Fitting a minibinder to a carboxymuconolactone decarboxylase-like protein

An exposed tryptophan surrounded by charged side chains poses an awkward problem: a binder has to cover a greasy ring without stranding the polar groups around it. That was the situation on this carboxymuconolactone decarboxylase-like domain-containing protein from unclassified Acidobacteriota, approached with a 65-residue helical minibinder. All structures and effects on binding described here came from computation, and none was measured.

Target sequence: MDTSVRTLPAEPPEDTVARPPRPWQRLGSRYPSVVAAYDVLSEACRDAGPLDESAVALVKLAISIGAGADRTVHIHCKKALRAGVDPDALRQVALIALPTIGLPASLDALRWVDETIQETLGSPLRP

Starting binder: SLLAVYLSPLGAKIKKKAIEEKGDEGAYIFNKAVERAANEELDDDSEEARRVNDAIEEIAFEILF

Co-folded model of the target and the binder:
Amino acid sequence: MDTSVRTLPAEPPEDTVARPPRPWQRLGSRYPSVVAAYDVLSEACRDAGPLDESAVALVKLAISIGAGADRTVHIHCKKALRAGVDPDALRQVALIALPTIGLPASLDALRWVDETIQETLGSPLRP
Amino acid sequence: SLLAVYLSPLGAKIKKKAIEEKGDEGAYIFNKAVERAANEELDDDSEEARRVNDAIEEIAFEILF
């Protein structure tokens, strides 16, 4: 009569999580020289001039904001915070982008930056 | 092959990062990933293989971006 026993505690919707994608491993498996070359290129670009670690992190954050790339905005904010960059400087990067990329994109960027600041500095989880 | 990546300088970066973040567990994860790549077990779908491969994927993303 009562079939509600099938209700497990709310399972999160798993439209992409049942088998998480591993795009880097798939790329490396099929095209290992491409992955290796990308790493060499990235190192060469980093070494090409005098920008220090925090400056590079801010540049990469700005590029990610301009691209609208949520995941890379979080990554570069986290790297910048680990390098000791003031969180208000990260917010300023999103504001500097505003006249160039427009208000909707800048509000997204501010949200992603603030999320990362909270996760990295306000969370009890260790880095 | 993915083995070639793990044996390259990028592989050394991944190993170092894994150990920095996870200690001995990071070393285990990396060594296991190398073993699976060497044995061509890349499609292995066991629970342990998923755990190892997901951890390596996240570490690689942090290094490359």
């Amino acid at each position: 009569m009562d079939t509600s026993v099938r209700t497990l505690p709310a399972e999160p919707p798993e439209d992409t999580v049942a088998r998480p994608p591993r795009p880097w491993q798939r790329l490396g498996s099929r095209y290992p020289s491409v992955v290796a070359a990308y790493d060499v290129l990235s190192e060469a670009c980093r070494d090409a001039g005098p920008l220090d670690e925090s400056a590079v992190a801010l540049v990469k954050l700005a590029i990610s904001i301009g691209a609208g790339a949520d995941r890379t905005v979080h990554i570069h904010c986290k790297k910048a915070l680990r390098a000791g960059v003031d969180p208000d400087a990260l917010r300023q990067v999103a504001l500097i982008a505003l006249p160039t990329i427009g208000l909707p994109a800048s509000l997204d960027a501010l949200r992603w930056v603030d999320e990362t600041i909270q996760e990295t500095l306000g969370s009890p989880l260790r880095p | 092959s993915l083995l070639a990546v793990y044996l390259s300088p990028l592989g050394a970066k991944i190993k170092k990062k894994a150990i920095e973040e996870k200690g001995d567990e990071g070393a285990y994860i990396f060594n296991k990933a190398v073993e699976r790549a060497a044995n061509e077990e890349l499609d292995d779908d066991s629970e342990e293989a998923r755990r190892v491969n997901d951890a390596i994927e996240e570490i690689a993303f942090e290094i490359l971006f």

The target's W24 lay between an arginine-bearing loop (R19, R22), an acidic patch (D39, E43) and a basic stretch (R71, K78, K79, R82). Each variant was built on, and compared with, the best design so far, the incumbent.

1. K13R changed a lysine in the binder's second helix that formed salt bridges with the target's D39 and E43. Predicted binding was essentially unchanged, and the incumbent stayed. Arginine kept both bridges, suggesting that either long, positively charged side chain could serve this acidic patch.

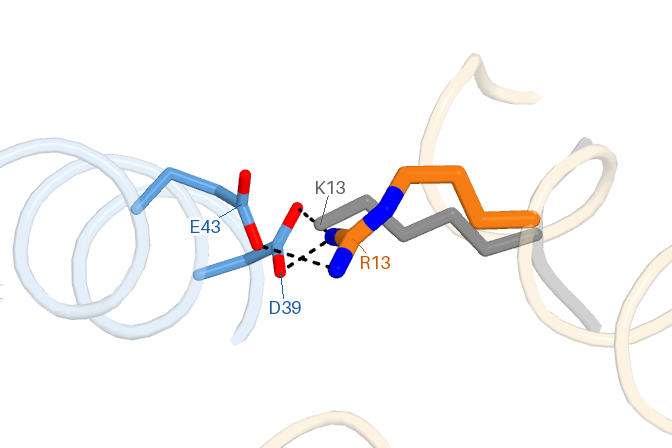
K13R beside the target's D39 and E43, with the old side chain in gray, the new one in orange and target residues in blue. Only one of the repeated predictions is pictured each time, with dashes for its possible hydrogen bonds; a bond that most other predictions lack is treated as absent in the text.

2. A4E/F61M altered both ends of the binder. A4 only grazed the target's P32, while F61, in the last helix, lay against its P23, W24 and R71. The modelled interface improved, and this variant became the incumbent. E4 packed on P32, and M61 kept W24 and R71 but gave up P23. Extra reach at position 4 or a more pliable hydrophobe at 61 could have been responsible.

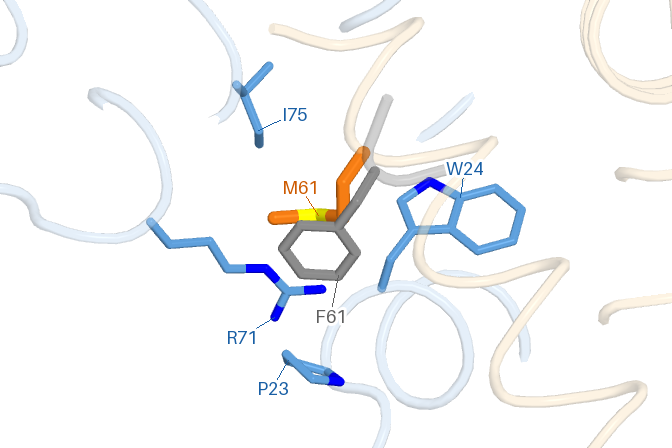
F61M with the target's P23, W24, R71 and I75.

3. S1P/E57D replaced a serine whose backbone hydrogen-bonded to the target's S29, and a glutamate that packed along target residues 22 to 24 and hydrogen-bonded to W24 and Q25. The result was a predicted loss. P1 lost the backbone bond, and the shorter D57 lost Q25, although it bridged to R71. Either change could have outweighed that new ion pair.

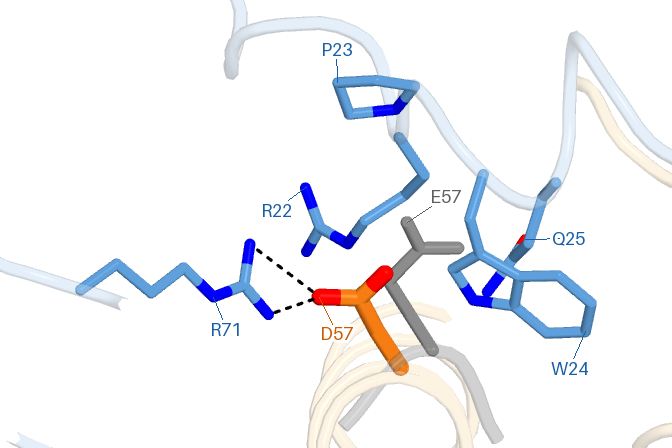
E57D with the target's R22, P23, W24, Q25 and R71.

4. M61S swapped the methionine resting on the target's W24 and R71 for a small polar residue. This was predicted to weaken binding. Serine reached neither partner and merely brushed I75, so the position probably needed enough nonpolar bulk to help cover the tryptophan.

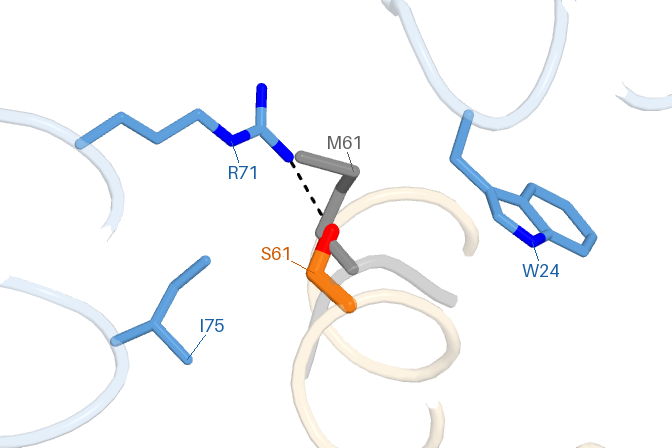
M61S with the target's W24, R71 and I75.

5. A60V enlarged an alanine in the last helix that touched the target's W24. It gave a predicted gain and was carried forward. Valine still packed on W24, presumably filling the space more snugly. The surrounding contacts also rearranged: the binder's L42 gained a backbone hydrogen bond to the target's Q25 and its D44 a salt bridge to R22, while its V5 and I14 came off W24.

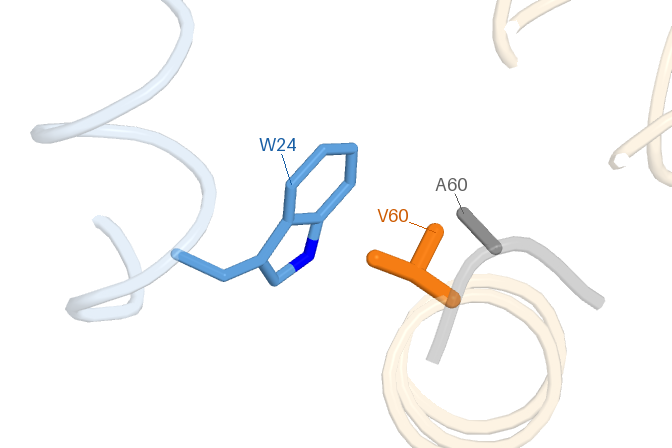
A60V against the target's W24.

6. V60A/F65L removed that valine from the target's W24 and replaced the terminal phenylalanine, which packed on its T72 and I75. The modelled interface deteriorated. L65 kept I75 and a backbone bond to the target's K60 but lost T72, and the loop contacts that had arrived with valine disappeared. Undoing A60V could have explained the loss alone, leaving leucine's effect unresolved.

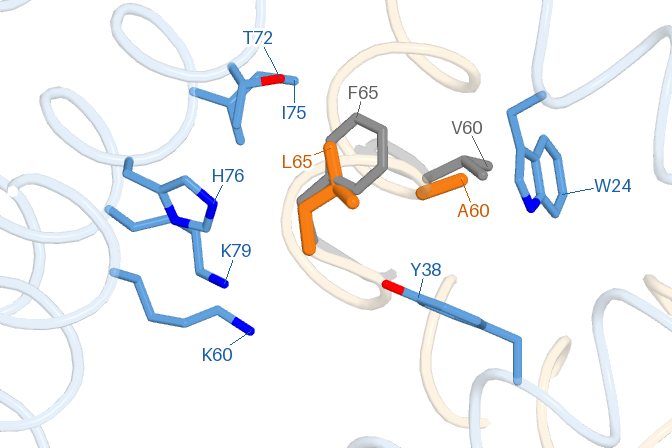
V60A/F65L with the target's W24, Y38, K60, T72, I75, H76 and K79.

7. E21Q neutralized a second-helix glutamate that formed a salt bridge with the target's R82. Predicted binding held about level, so the incumbent remained. Glutamine still packed against R82 and hydrogen-bonded to it, apparently an adequate replacement for the ion pair.

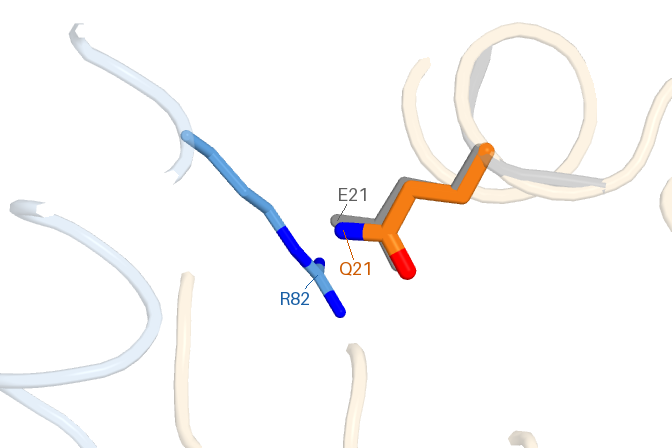
E21Q beside the target's R82.

8. E4K/E21R/V60A reversed the charges of the binder residues touching the target's P32 and R82, and trimmed the valine on W24. A predicted loss followed. K4 still packed on P32, but R21 put a positive charge beside R82, and the loop contacts from L42 and D44 vanished again. Repulsion was plausible, though the alanine made it impossible to single out.

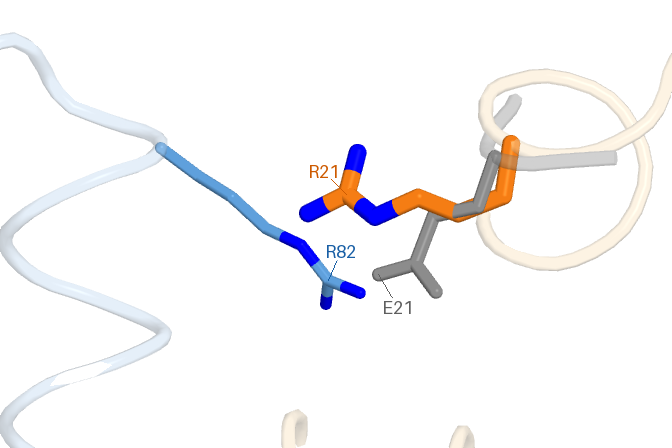
E21R beside the target's R82.

9. L2A/L42F changed a first-helix leucine nestled against the target's W24, Q25, G28 and S29, and a loop leucine that packed on its P21 and bonded through the backbone to Q25. The predicted loss was large. A2 retained only S29, F42 found no stable partner, and the binder's D44 lost R22. Two neighboring footholds had apparently given way together.

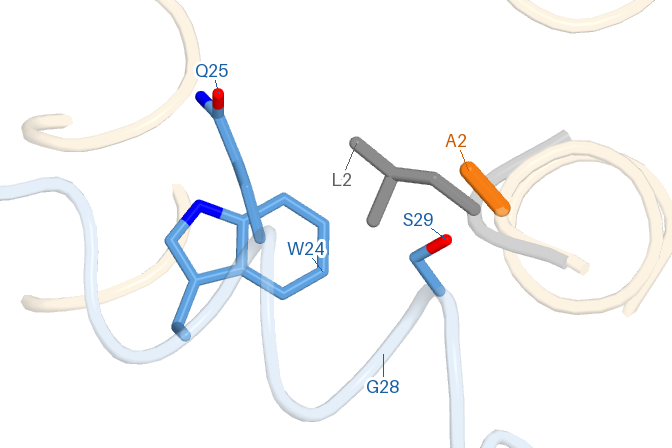
L2A with the target's W24, Q25, G28 and S29.

10. L2V/L42E/D43F replaced the same two leucines, plus a loop aspartate that only skimmed the target's R19. The modelled interface deteriorated sharply. V2 kept W24 and S29 but missed Q25 and G28. E42 left P21 and Q25 for a hydrogen bond to S29, which F43 hardly touched. Reduced packing from both leucine positions was a likely contributor.

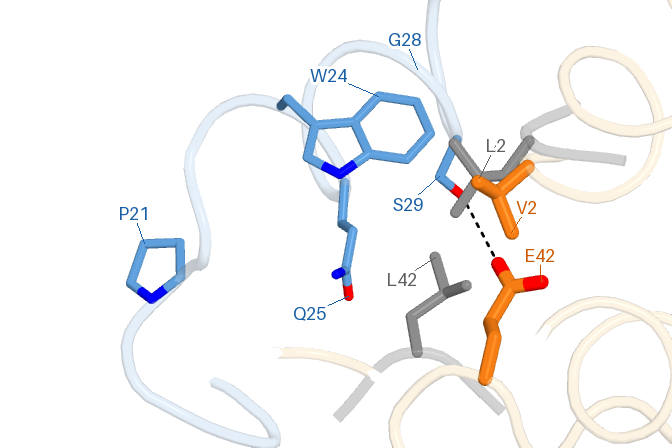
L2V and L42E with the target's P21, W24, Q25, G28 and S29.

11. K13H put histidine in place of the lysine bridging the target's D39 and E43. Binding was predicted to weaken. H13 made no lasting contact with the target. Histidine is shorter and mostly uncharged at neutral pH, so it probably lacked the reach and charge shared by lysine and arginine.

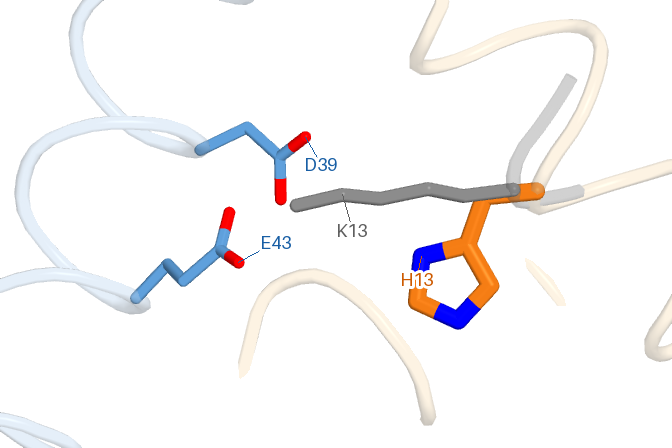
K13H with the target's D39 and E43.

12. S1Q/N53S changed the serine backbone-bonded to the target's S29, and a last-helix asparagine that packed on its R22 and hydrogen-bonded to Q25. This brought a predicted loss. Q1 preserved the backbone bond, whereas S53 scarcely reached either partner, and the binder's L42 also lost its bond to Q25. That made N53S the likelier cause, although it was not tested alone.

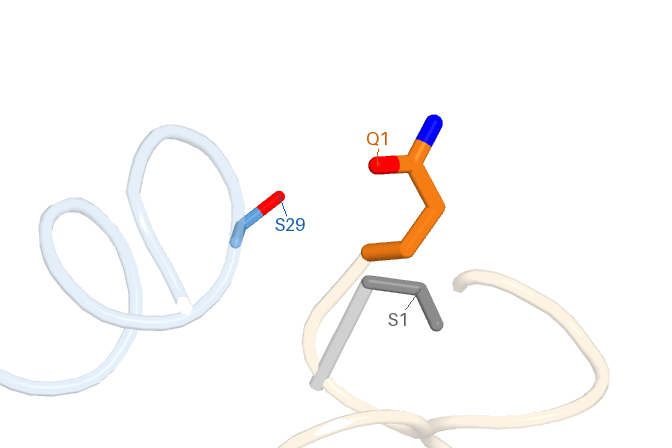
S1Q beside the target's S29.

13. D54W placed a large aromatic where a last-helix aspartate had formed a salt bridge with the target's R22. It was predicted to weaken binding greatly. The binder shifted, W54 settled on the target's P12 and T16, and the binder's D44 lost R22 as well. Lost charge, added bulk or both seemed to have disturbed the grip on that arginine, and the new packing did not compensate.

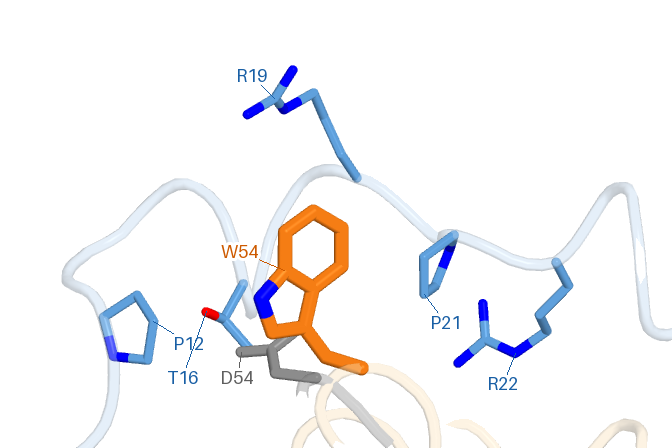
D54W with the target's P12, T16, R19, P21 and R22.

14. L10N/E57D replaced a leucine packed on the target's D39 and shortened the glutamate that now bridged its R22 and R71 while lying against W24. The predicted loss was severe, and the binder could no longer be placed with confidence, so no new contacts could be read. E57D had retained a pose in variant 3, which cast some suspicion on L10N or the combination, though the incumbent had changed since then.

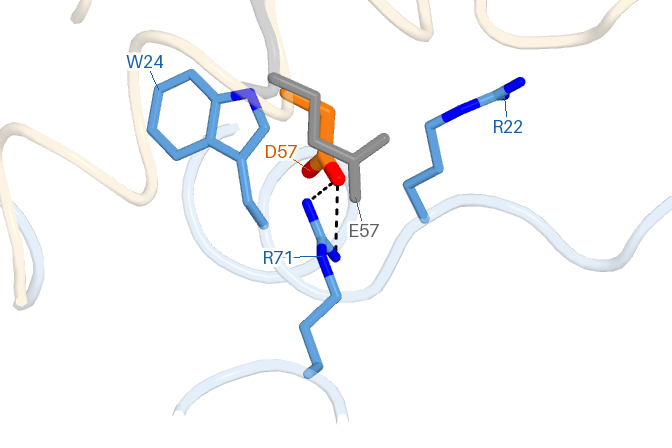
E57D with the target's R22, W24 and R71.

15. L2A, on its own, cut back the leucine touching the target's W24, Q25, G28 and S29. The modelled interface deteriorated. Alanine again kept only S29, and the binder's Y6 lost W24, supporting a need for leucine's bulk here. The loss was milder than in variant 9, implying that L42F had added to the damage there.

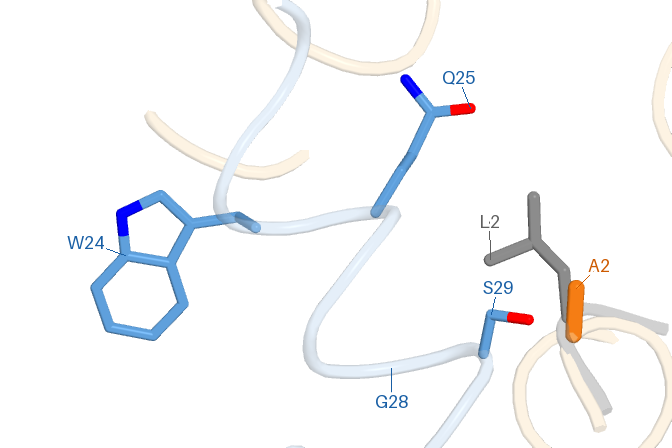
L2A with the target's W24, Q25, G28 and S29.

16. E21Y/E57W/F65Y put aromatics at the positions that paired with the target's R82, bridged its R22 and R71, and packed on its T72 and I75. A large predicted loss resulted. Y21 hydrogen-bonded to R82, Y65 lost I75, and W57 packed broadly but formed no salt bridges, while the binder's M61 came off W24. Since position 21 had tolerated losing its charge, E57W was a reasonable but unproven suspect.

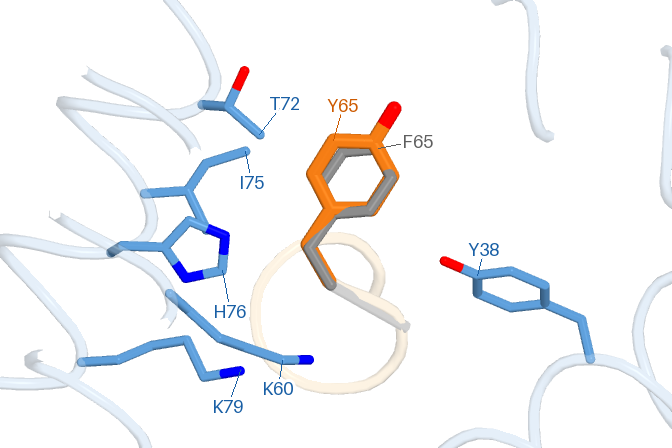
F65Y with the target's Y38, K60, T72, I75, H76 and K79.

17. E57Q removed the charge from the glutamate between the target's R22 and R71 while barely altering its shape. Binding was predicted to weaken. Q57 still packed on R22 and W24, but a hydrogen bond to R71 replaced the salt bridges. Unlike position 21, this spot flanked by arginines appeared to need a real negative charge.

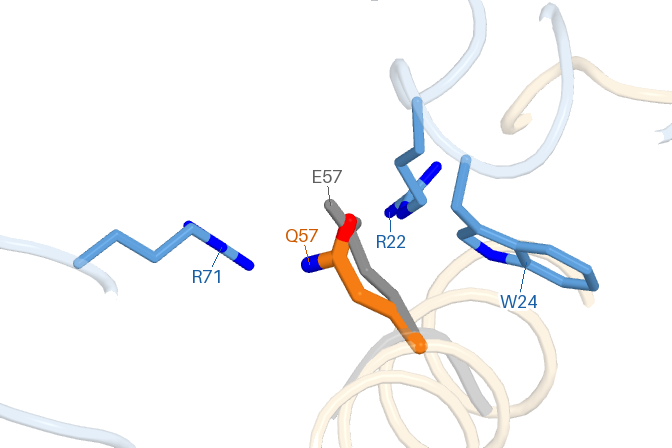
E57Q with the target's R22, W24 and R71.

18. K13R/E21F/L42F changed the binder's contacts with the target's acidic patch, its R82, and its P21 and Q25, respectively. Predicted binding fell steeply, and no reliable pose emerged. K13R had been harmless alone, so the phenylalanines were the likelier culprits, particularly as L42F had already featured in a large loss.

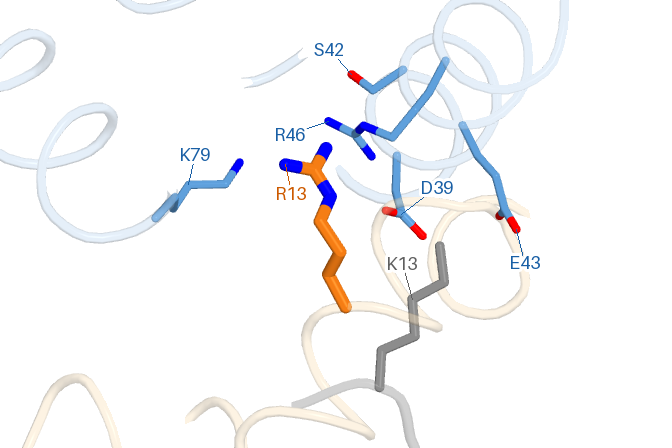
K13R, with the variant overlaid on the earlier design's pose, near the target's D39, S42, E43, R46 and K79.

19. K17L/D43S/F65L replaced a lysine with no stable target contact, the aspartate skimming the target's R19, and the phenylalanine on its T72 and I75. The combination was predicted to strengthen binding and became the incumbent. L17 remained out of contact, S43 hydrogen-bonded to the backbone of R19, and L65 gave up the packing but made backbone bonds to the target's K60 and H76. The binder's E21 also gained a salt bridge to K78. The added polar contacts may have helped, but no single substitution could be credited.

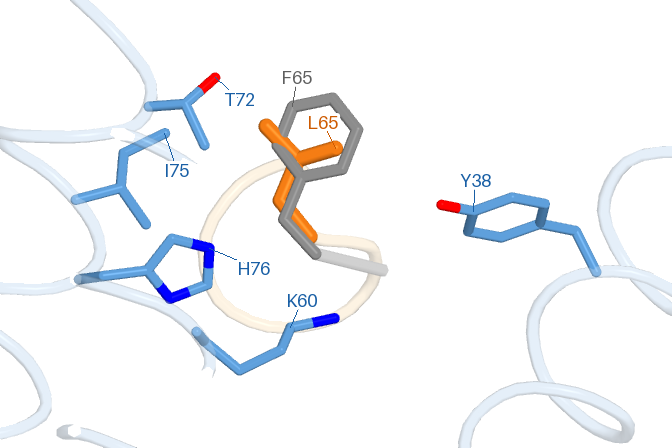
F65L with the target's Y38, K60, T72, I75 and H76.

That last incumbent, carrying A4E/K17L/D43S/A60V/F61M/F65L, was the best design overall. Its modelled interface was confidently placed and far better than the starting one.

Final binder: SLLEVYLSPLGAKIKKLAIEEKGDEGAYIFNKAVERAANEELSDDSEEARRVNDAIEEIVMEILL

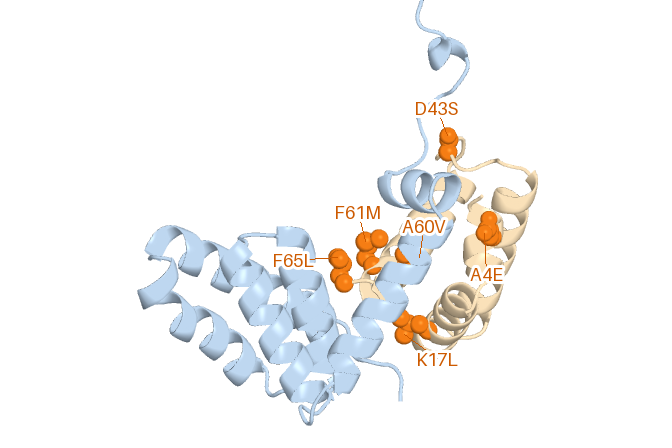
The final complex, with the target in pale blue, the binder in pale orange and side chains that differ from the start as orange spheres.

For this target, the predictions favored nonpolar cover around W24: leucine at binder position 2, valine over alanine at 60, and methionine over serine at 61. They also favored matched charges around that core, with E57 between the target's R22 and R71, D54 facing R22, and lysine or arginine at 13 for its D39 and E43. Position 21 accepted glutamate or glutamine beside the target's R82. Evidence from combined substitutions, which was less certain, supported keeping the binder's L10, L42 and N53. The changes to avoid were shrinking the side chains that covered the tryptophan, removing the charge at 13 or 57, and putting bulky aromatics at 54, or probably at 42 and 57, where the binder met the target's arginine-bearing loop.